Reading a minibinder's interface with a glyoxalase-family protein

The target is a glyoxalase/fosfomycin resistance/dioxygenase domain-containing protein from Bacillota, possibly a single domain of it: MKVERLDRLCIGVPDLEEGKAMFGRTMGLEFEFSGEATMPDGKKVKLAISNQGIELLEIPGKEIHFRSFHFKVDGIEKAAEEVRASGINIISEFKVGNMEEKVMDLFGLRAILIDYPGNDPAKAARGEE

The starting design is a 63-residue minibinder: MTDFERQIAQATYDYLMKFYNGPGGKDDPELRELIKVFEDYLKNESISAKELLRKFADFFRSR

Here is the predicted structure of the unmutated complex.
Amino acid sequence: MKVERLDRLCIGVPDLEEGKAMFGRTMGLEFEFSGEATMPDGKKVKLAISNQGIELLEIPGKEIHFRSFHFKVDGIEKAAEEVRASGINIISEFKVGNMEEKVMDLFGLRAILIDYPGNDPAKAARGEE
Amino acid sequence: MTDFERQIAQATYDYLMKFYNGPGGKDDPELRELIKVFEDYLKNESISAKELLRKFADFFRSR
Repeated sequence: MKVERLDRLCIGVPDLEEGKAMFGRTMGLEFEFSGEATMPDGKKVKLAISNQGIELLEIPGKEIHFRSFHFKVDGIEKAAEEVRASGINIISEFKVGNMEEKVMDLFGLRAILIDYPGNDPAKAARGEE
Repeated sequence: MTDFERQIAQATYDYLMKFYNGPGGKDDPELRELIKVFEDYLKNESISAKELLRKFADFFRSR
């Protein structure tokens, strides 16, 4: 397995637009993607992605919190096989645009293996090449 | 540390260095401290991978 990079962090926020404004002010982030995704349980959630390495996920009723690491890998099916062989569980799978994602429990933390073409996660989220 | 743990730590360190080399990063003492923890881990395996990633997560939770 080859981990290319920590592509982005996912931060849970109670209100997406307020979260975008706060991170824009404090960290100078631009959010090149804003939209919805369908979670593995079928729920639709609002999210925004900054190509500077931050994803915000709207979770009403919860204070701002760290949610997950997103590690970009080369060949997600092979990576998942190696992760399982190491005794780490793959909990769920989903897709956002062109991004294939598999959730693992990494030492008690939520981490996501992600595979998409290119190096522009907002573009991948839109389903563009 | 395992090869997987090393790759995860290195990828996370490289991510942190993007912020350190960006606007205001070198003037952030908490970021400098976190970077030192990662450097020590990669060099000496000074703490467990679990503790390392927990410190990383806590850093961003507090911001």

The site is largely hydrophobic. On the target, it takes in strand residues Leu6, Leu9, Phe66, Phe69, Phe71, Leu106 and Leu109, helix residue Met27, and loop residues Met1, Val3 and Phe107. The binder meets it with its first and third helices. All structures and binding effects here are computed estimates that experiments would have to confirm. Each round makes substitutions in the template, the best design so far, and is judged against it.

Round 1 changes Phe19 to Ile in the binder's first helix, where the ring rests on target Met27. Introduced into the binder, the substitution gives a predicted affinity that is conserved. Ile19 finds no lasting partner, which suggests that the Met27 contact adds little. The template stays.

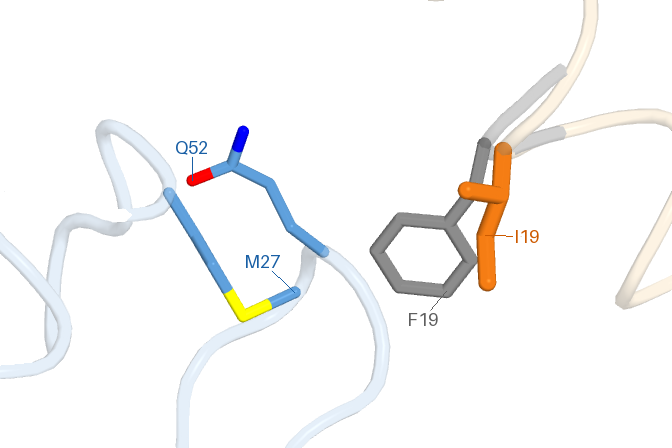
Phe19 to Ile near target Met27 and Gln52, with the old side chain gray, the new one orange and target residues blue. Here and below, any dashes link polar atoms that lie close in one sampled model; the text counts only contacts that most of the models share.

Round 2 pairs Glu5 to Ser with Ile8 to Phe. These first-helix residues touch target Phe107 and Phe71, respectively. If both are introduced, binding is predicted to weaken. The variant has no reliable modelled placement. A phenyl ring may be too bulky beside Phe71, but the two effects cannot be separated, and neither substitution is kept.

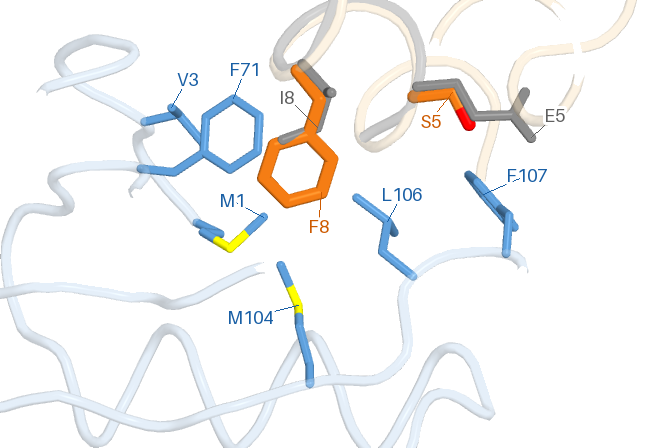
Glu5 to Ser and Ile8 to Phe, with target Val3, Phe71, Leu106 and Phe107.

Round 3 tries Phe19 to Tyr, again at the ring beside target Met27. The predicted effect on binding is neutral. Tyr19 keeps that contact and adds a hydrogen bond to the backbone of target Gln52, perhaps only replacing one with water. The template keeps Phe19.

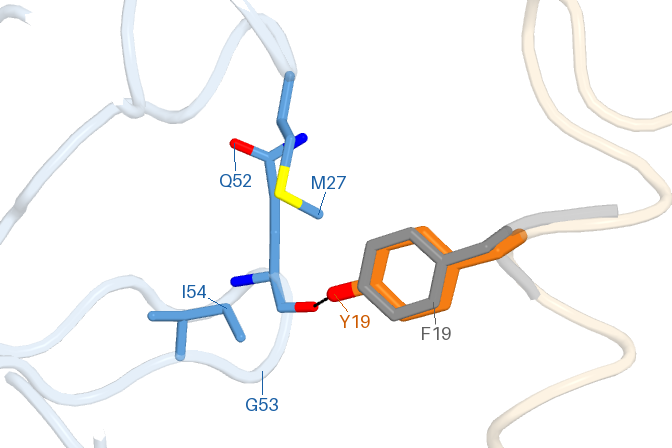
Phe19 to Tyr, with target Met27, Gln52, Gly53 and Ile54.

Round 4 makes Phe60 to His in the third helix, against target Leu9. The resulting affinity is predicted to be conserved. His60 still meets Leu9, so a smaller, more polar ring seems adequate here. The template is unchanged.

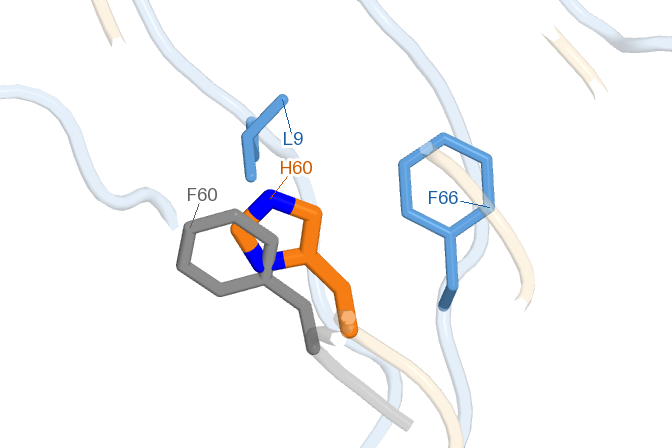
Phe60 to His, with target Leu9 and Phe66.

Round 5 makes Ala57 to Val, where the third helix lies against target Phe66. With valine in place, binding is expected to stay about the same. Val57 also reaches target Phe69 and Leu109, but binder Arg54 loses Leu109, so gain and loss may cancel. Ala57 stays.

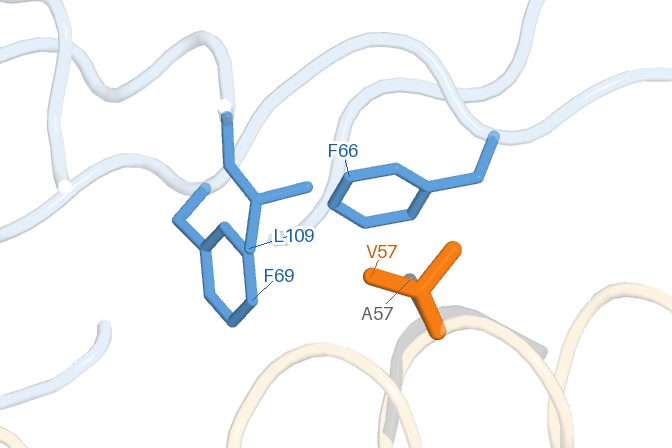
Ala57 to Val, with target Phe66, Phe69 and Leu109.

Round 6 tests Phe19 to Leu, replacing the ring on target Met27. Its computed effect is neutral. Like isoleucine, leucine holds no persistent contact, further suggesting that this position contributes little. It is not carried forward.

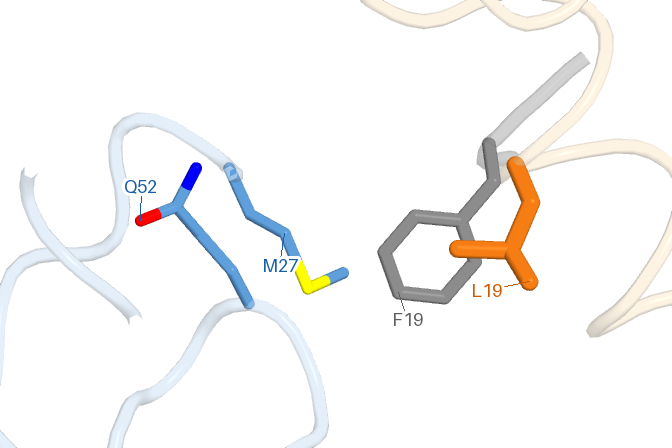
Phe19 to Leu, with target Met27 and Gln52.

Round 7 makes Tyr15 to Thr in the first helix. The tyrosine lies against target Leu6, Leu9 and Gly53 and hydrogen-bonds to the Gly53 backbone. Introduced into the binder, threonine gives a predicted affinity that is compromised. The binder can no longer be placed with confidence, probably because so short a side chain neither covers the leucines nor reaches that backbone. Tyr15 stays.

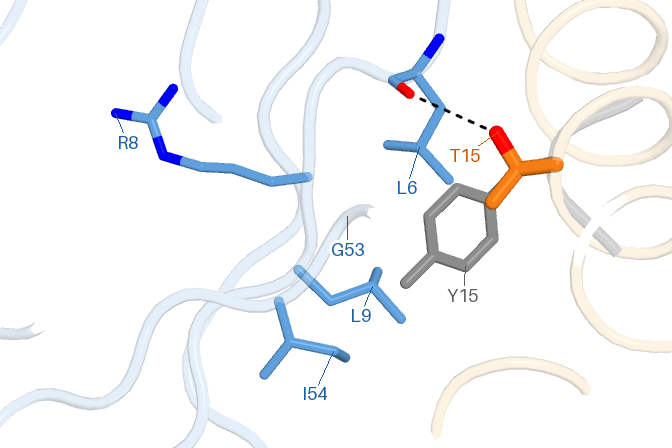
Tyr15 to Thr, with target Leu6, Arg8, Leu9, Gly53 and Ile54.

Round 8 combines Glu5 to Tyr with Phe56 to Leu. The glutamate touches target Phe107, while the third-helix phenylalanine meets target Leu6, Leu9 and Phe69. If both are introduced, binding is predicted to improve. Tyr5 spans Leu106 and Phe107, and Leu56 retains only Phe69. Elsewhere, binder Met1, Phe4 and Ala57 gain target Ser86, Val3 and Leu109, respectively, while binder Leu53 loses Phe69. The helices may be settling differently, though neither substitution can be credited alone. Both enter the template.

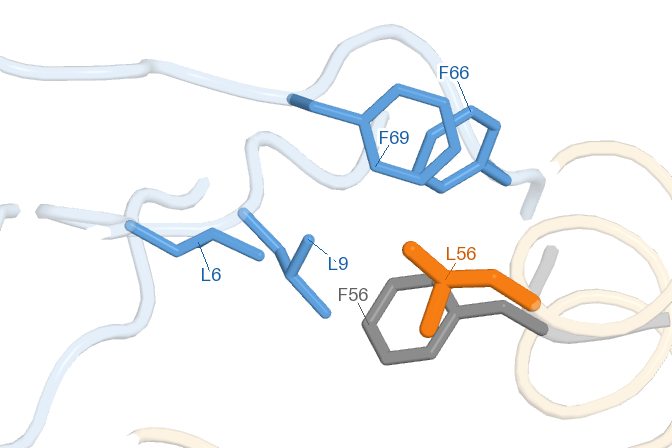
Phe56 to Leu, with target Leu6, Leu9, Phe66 and Phe69.

Round 9 pairs Tyr15 to Phe with Phe60 to Tyr. Both old rings touch target Leu9, and Tyr15 also contacts Leu6 and hydrogen-bonds to Gly53. The predicted effect is unfavorable. The new rings keep the same nonpolar contacts, but the hydrogen bond disappears and binder Ile8 loses target Val3. The missing hydroxyl at 15 is a plausible cause, although the added one at 60 could contribute. Both are dropped.

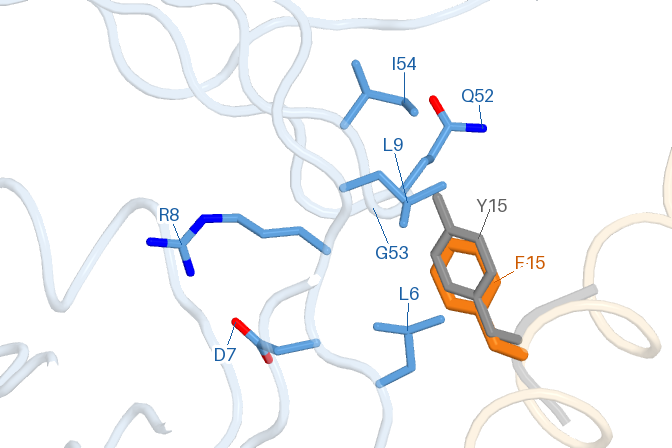
Tyr15 to Phe, with target Leu6, Leu9, Gln52 and Gly53.

Round 10 makes Lys50 to Glu, at a third-helix position touching target Phe107. The charge reversal gives an improved predicted affinity. Glu50 still touches Phe107, binder Leu53 regains Phe69, and binder Ile8 and Ala57 lose Val3 and Leu109. These shifts do not explain the gain. One possibility is that glutamate steadies the binder's own Arg54, a helical turn away, which lysine would repel. Glu50 joins the template.

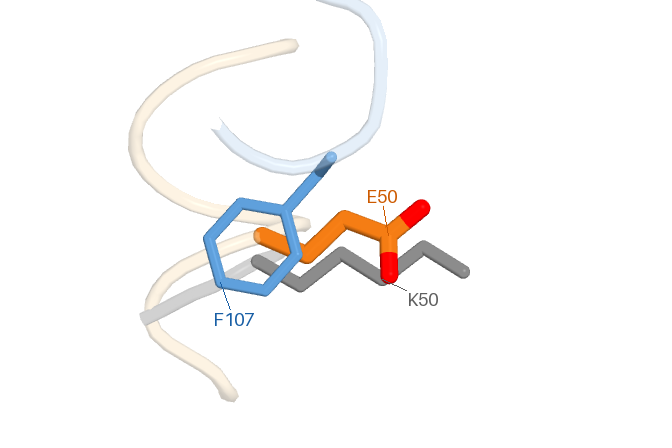
Lys50 to Glu, beside target Phe107.

Round 11 tries Glu50 to Phe at that same contact with target Phe107. If it is introduced, binding is predicted to weaken sharply. Phe50 touches Phe107, but binder Arg54 loses a hydrogen bond to the Phe107 backbone. This fits the idea that glutamate positions the arginine, which a bulky ring might displace. Glu50 stays.

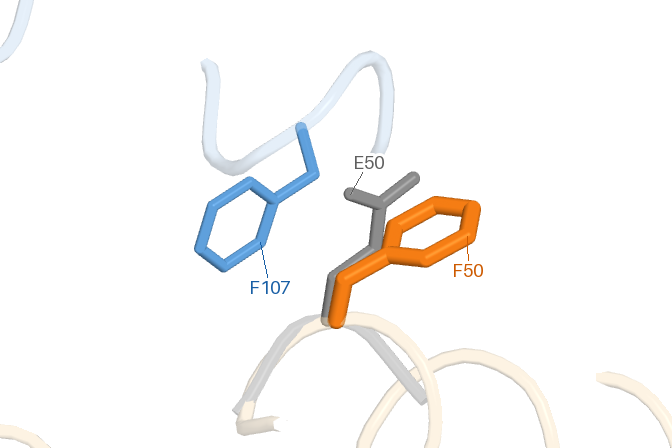
Glu50 to Phe, beside target Phe107.

Round 12 makes Leu53 to Gln, where the third helix sits among target Phe69, Leu106 and Phe107. The computed effect is strongly unfavorable. Gln53 loses Phe69, and gains by binder Ile8, Ala11 and Ala57 do not compensate. Burying a polar amide among nonpolar side chains likely costs hydrogen bonds to water that cannot be replaced. Leu53 stays.

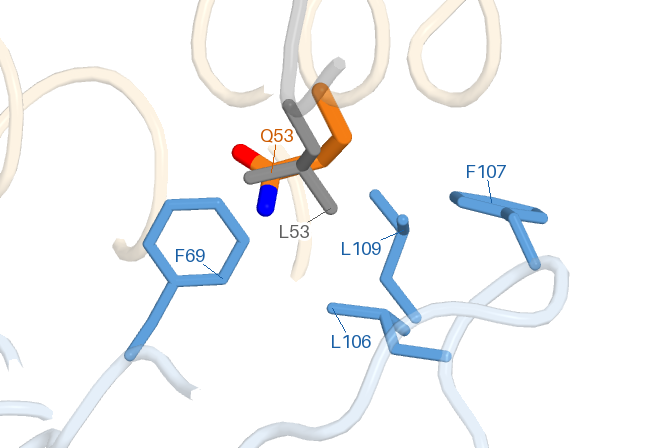
Leu53 to Gln, with target Phe69, Leu106, Phe107 and Leu109.

Round 13 makes Thr12 to Ser, where the first helix touches target Leu6. Introduced into the binder, it improves the predicted affinity. Ser12 only grazes Leu6 and Phe71, yet binder Arg54, Phe60 and Arg61 gain target Leu109, Met27 and His65, respectively. Removing a methyl group may let the third helix sit closer. Ser12 enters the template.

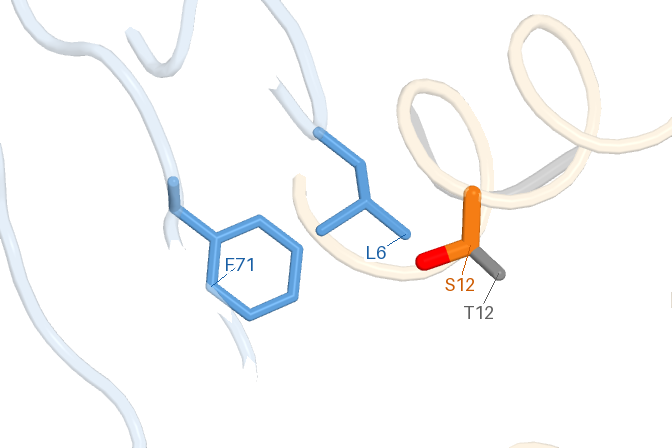
Thr12 to Ser, with target Leu6 and Phe71.

Round 14 makes Arg61 to Ser, near the end of the third helix and against target His65. With serine there, binding is expected to improve. Ser61 keeps His65 and adds Phe66, suggesting that a short side chain fits this edge better than a long, charged one. The template takes Ser61.

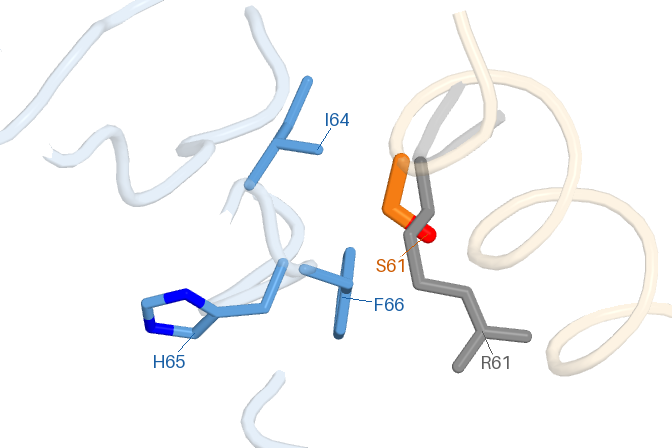
Arg61 to Ser, with target Ile64, His65 and Phe66.

Round 15 pairs Glu50 to Leu with Leu56 to Gly, at residues touching target Phe107 and Phe69, respectively. The predicted effect is strongly unfavorable, and no dependable bound arrangement emerges. Leucine could not pair with binder Arg54, while glycine removes a nonpolar side chain and tends to destabilize helices. Either or both could be responsible, and the template stands.

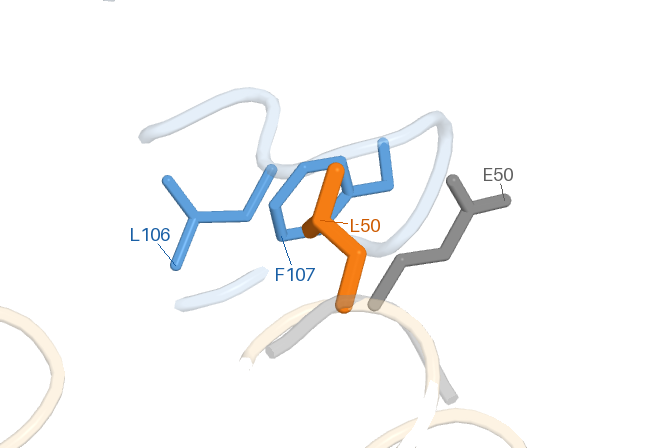
Glu50 to Leu, laid onto the template's pose, with target Leu106 and Phe107.

Round 16 makes Tyr5 to Glu, replacing the ring on target Leu106 and Phe107 with the starting residue. The reversion gives an improved predicted affinity. Glu5 only brushes Phe107, and binder Met1 loses target Ser86 and Ile88, so the contacts do not explain the result. It hints that Leu56 drove the gain in round 8, although the background has since changed. Glu5 is kept.

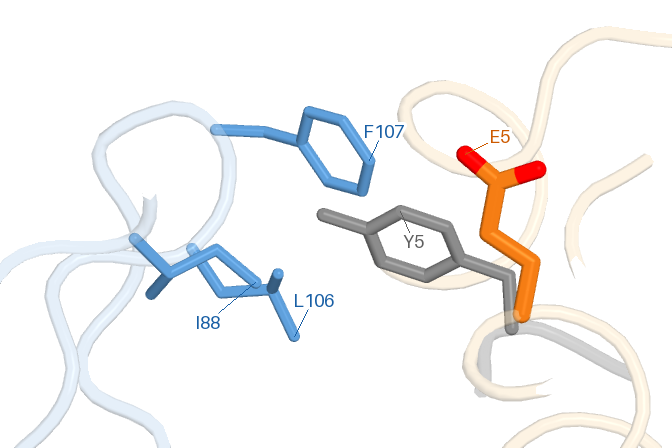
Tyr5 to Glu, with target Ile88, Leu106 and Phe107.

The best design overall carries Thr12 to Ser, Lys50 to Glu, Phe56 to Leu and Arg61 to Ser. It is predicted to bind far better than the starting design, with a confidently modelled interface: MTDFERQIAQASYDYLMKFYNGPGGKDDPELRELIKVFEDYLKNESISAEELLRKLADFFSSR

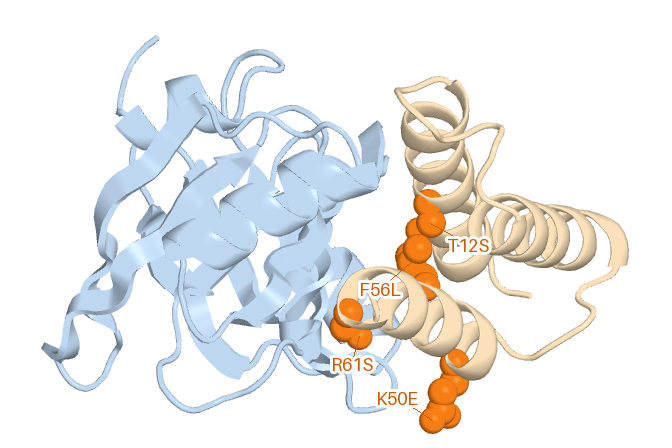
The whole final complex, with the target pale blue, the binder pale orange and side chains that differ from the start as orange spheres.

The predictions favor a binder that covers this target's nonpolar surface while hydrogen-bonding to its exposed backbone. On the first helix, that means tyrosine at 15, over target Leu6 and Leu9 and bonded to Gly53. Binder Phe4 sits among target Val83, Ile88, Met104 and Leu106, and binder Gln7 bonds to the backbone of target Met1 and Val3, though neither was varied. Binder Ile8 covers Phe71. On the third helix, the predictions favor leucine at 53 among Phe69, Leu106 and Phe107, leucine at 56 against Phe69, and glutamate at 50 beside an Arg54 that bonds to the Phe107 backbone.

Small serines are favored at binder positions 12 and 61, and glutamate over tyrosine at 5 in the final background. Positions 19, 57 and 60 tolerate the conservative substitutions tried singly. The predictions argue against a short side chain at 15, a polar one at 53 and phenylalanine at 50, and less directly against phenylalanine at 8, glycine at 56 and losing the hydroxyl at 15. Even on this hydrophobic site, adding nonpolar bulk does not reliably improve predicted binding.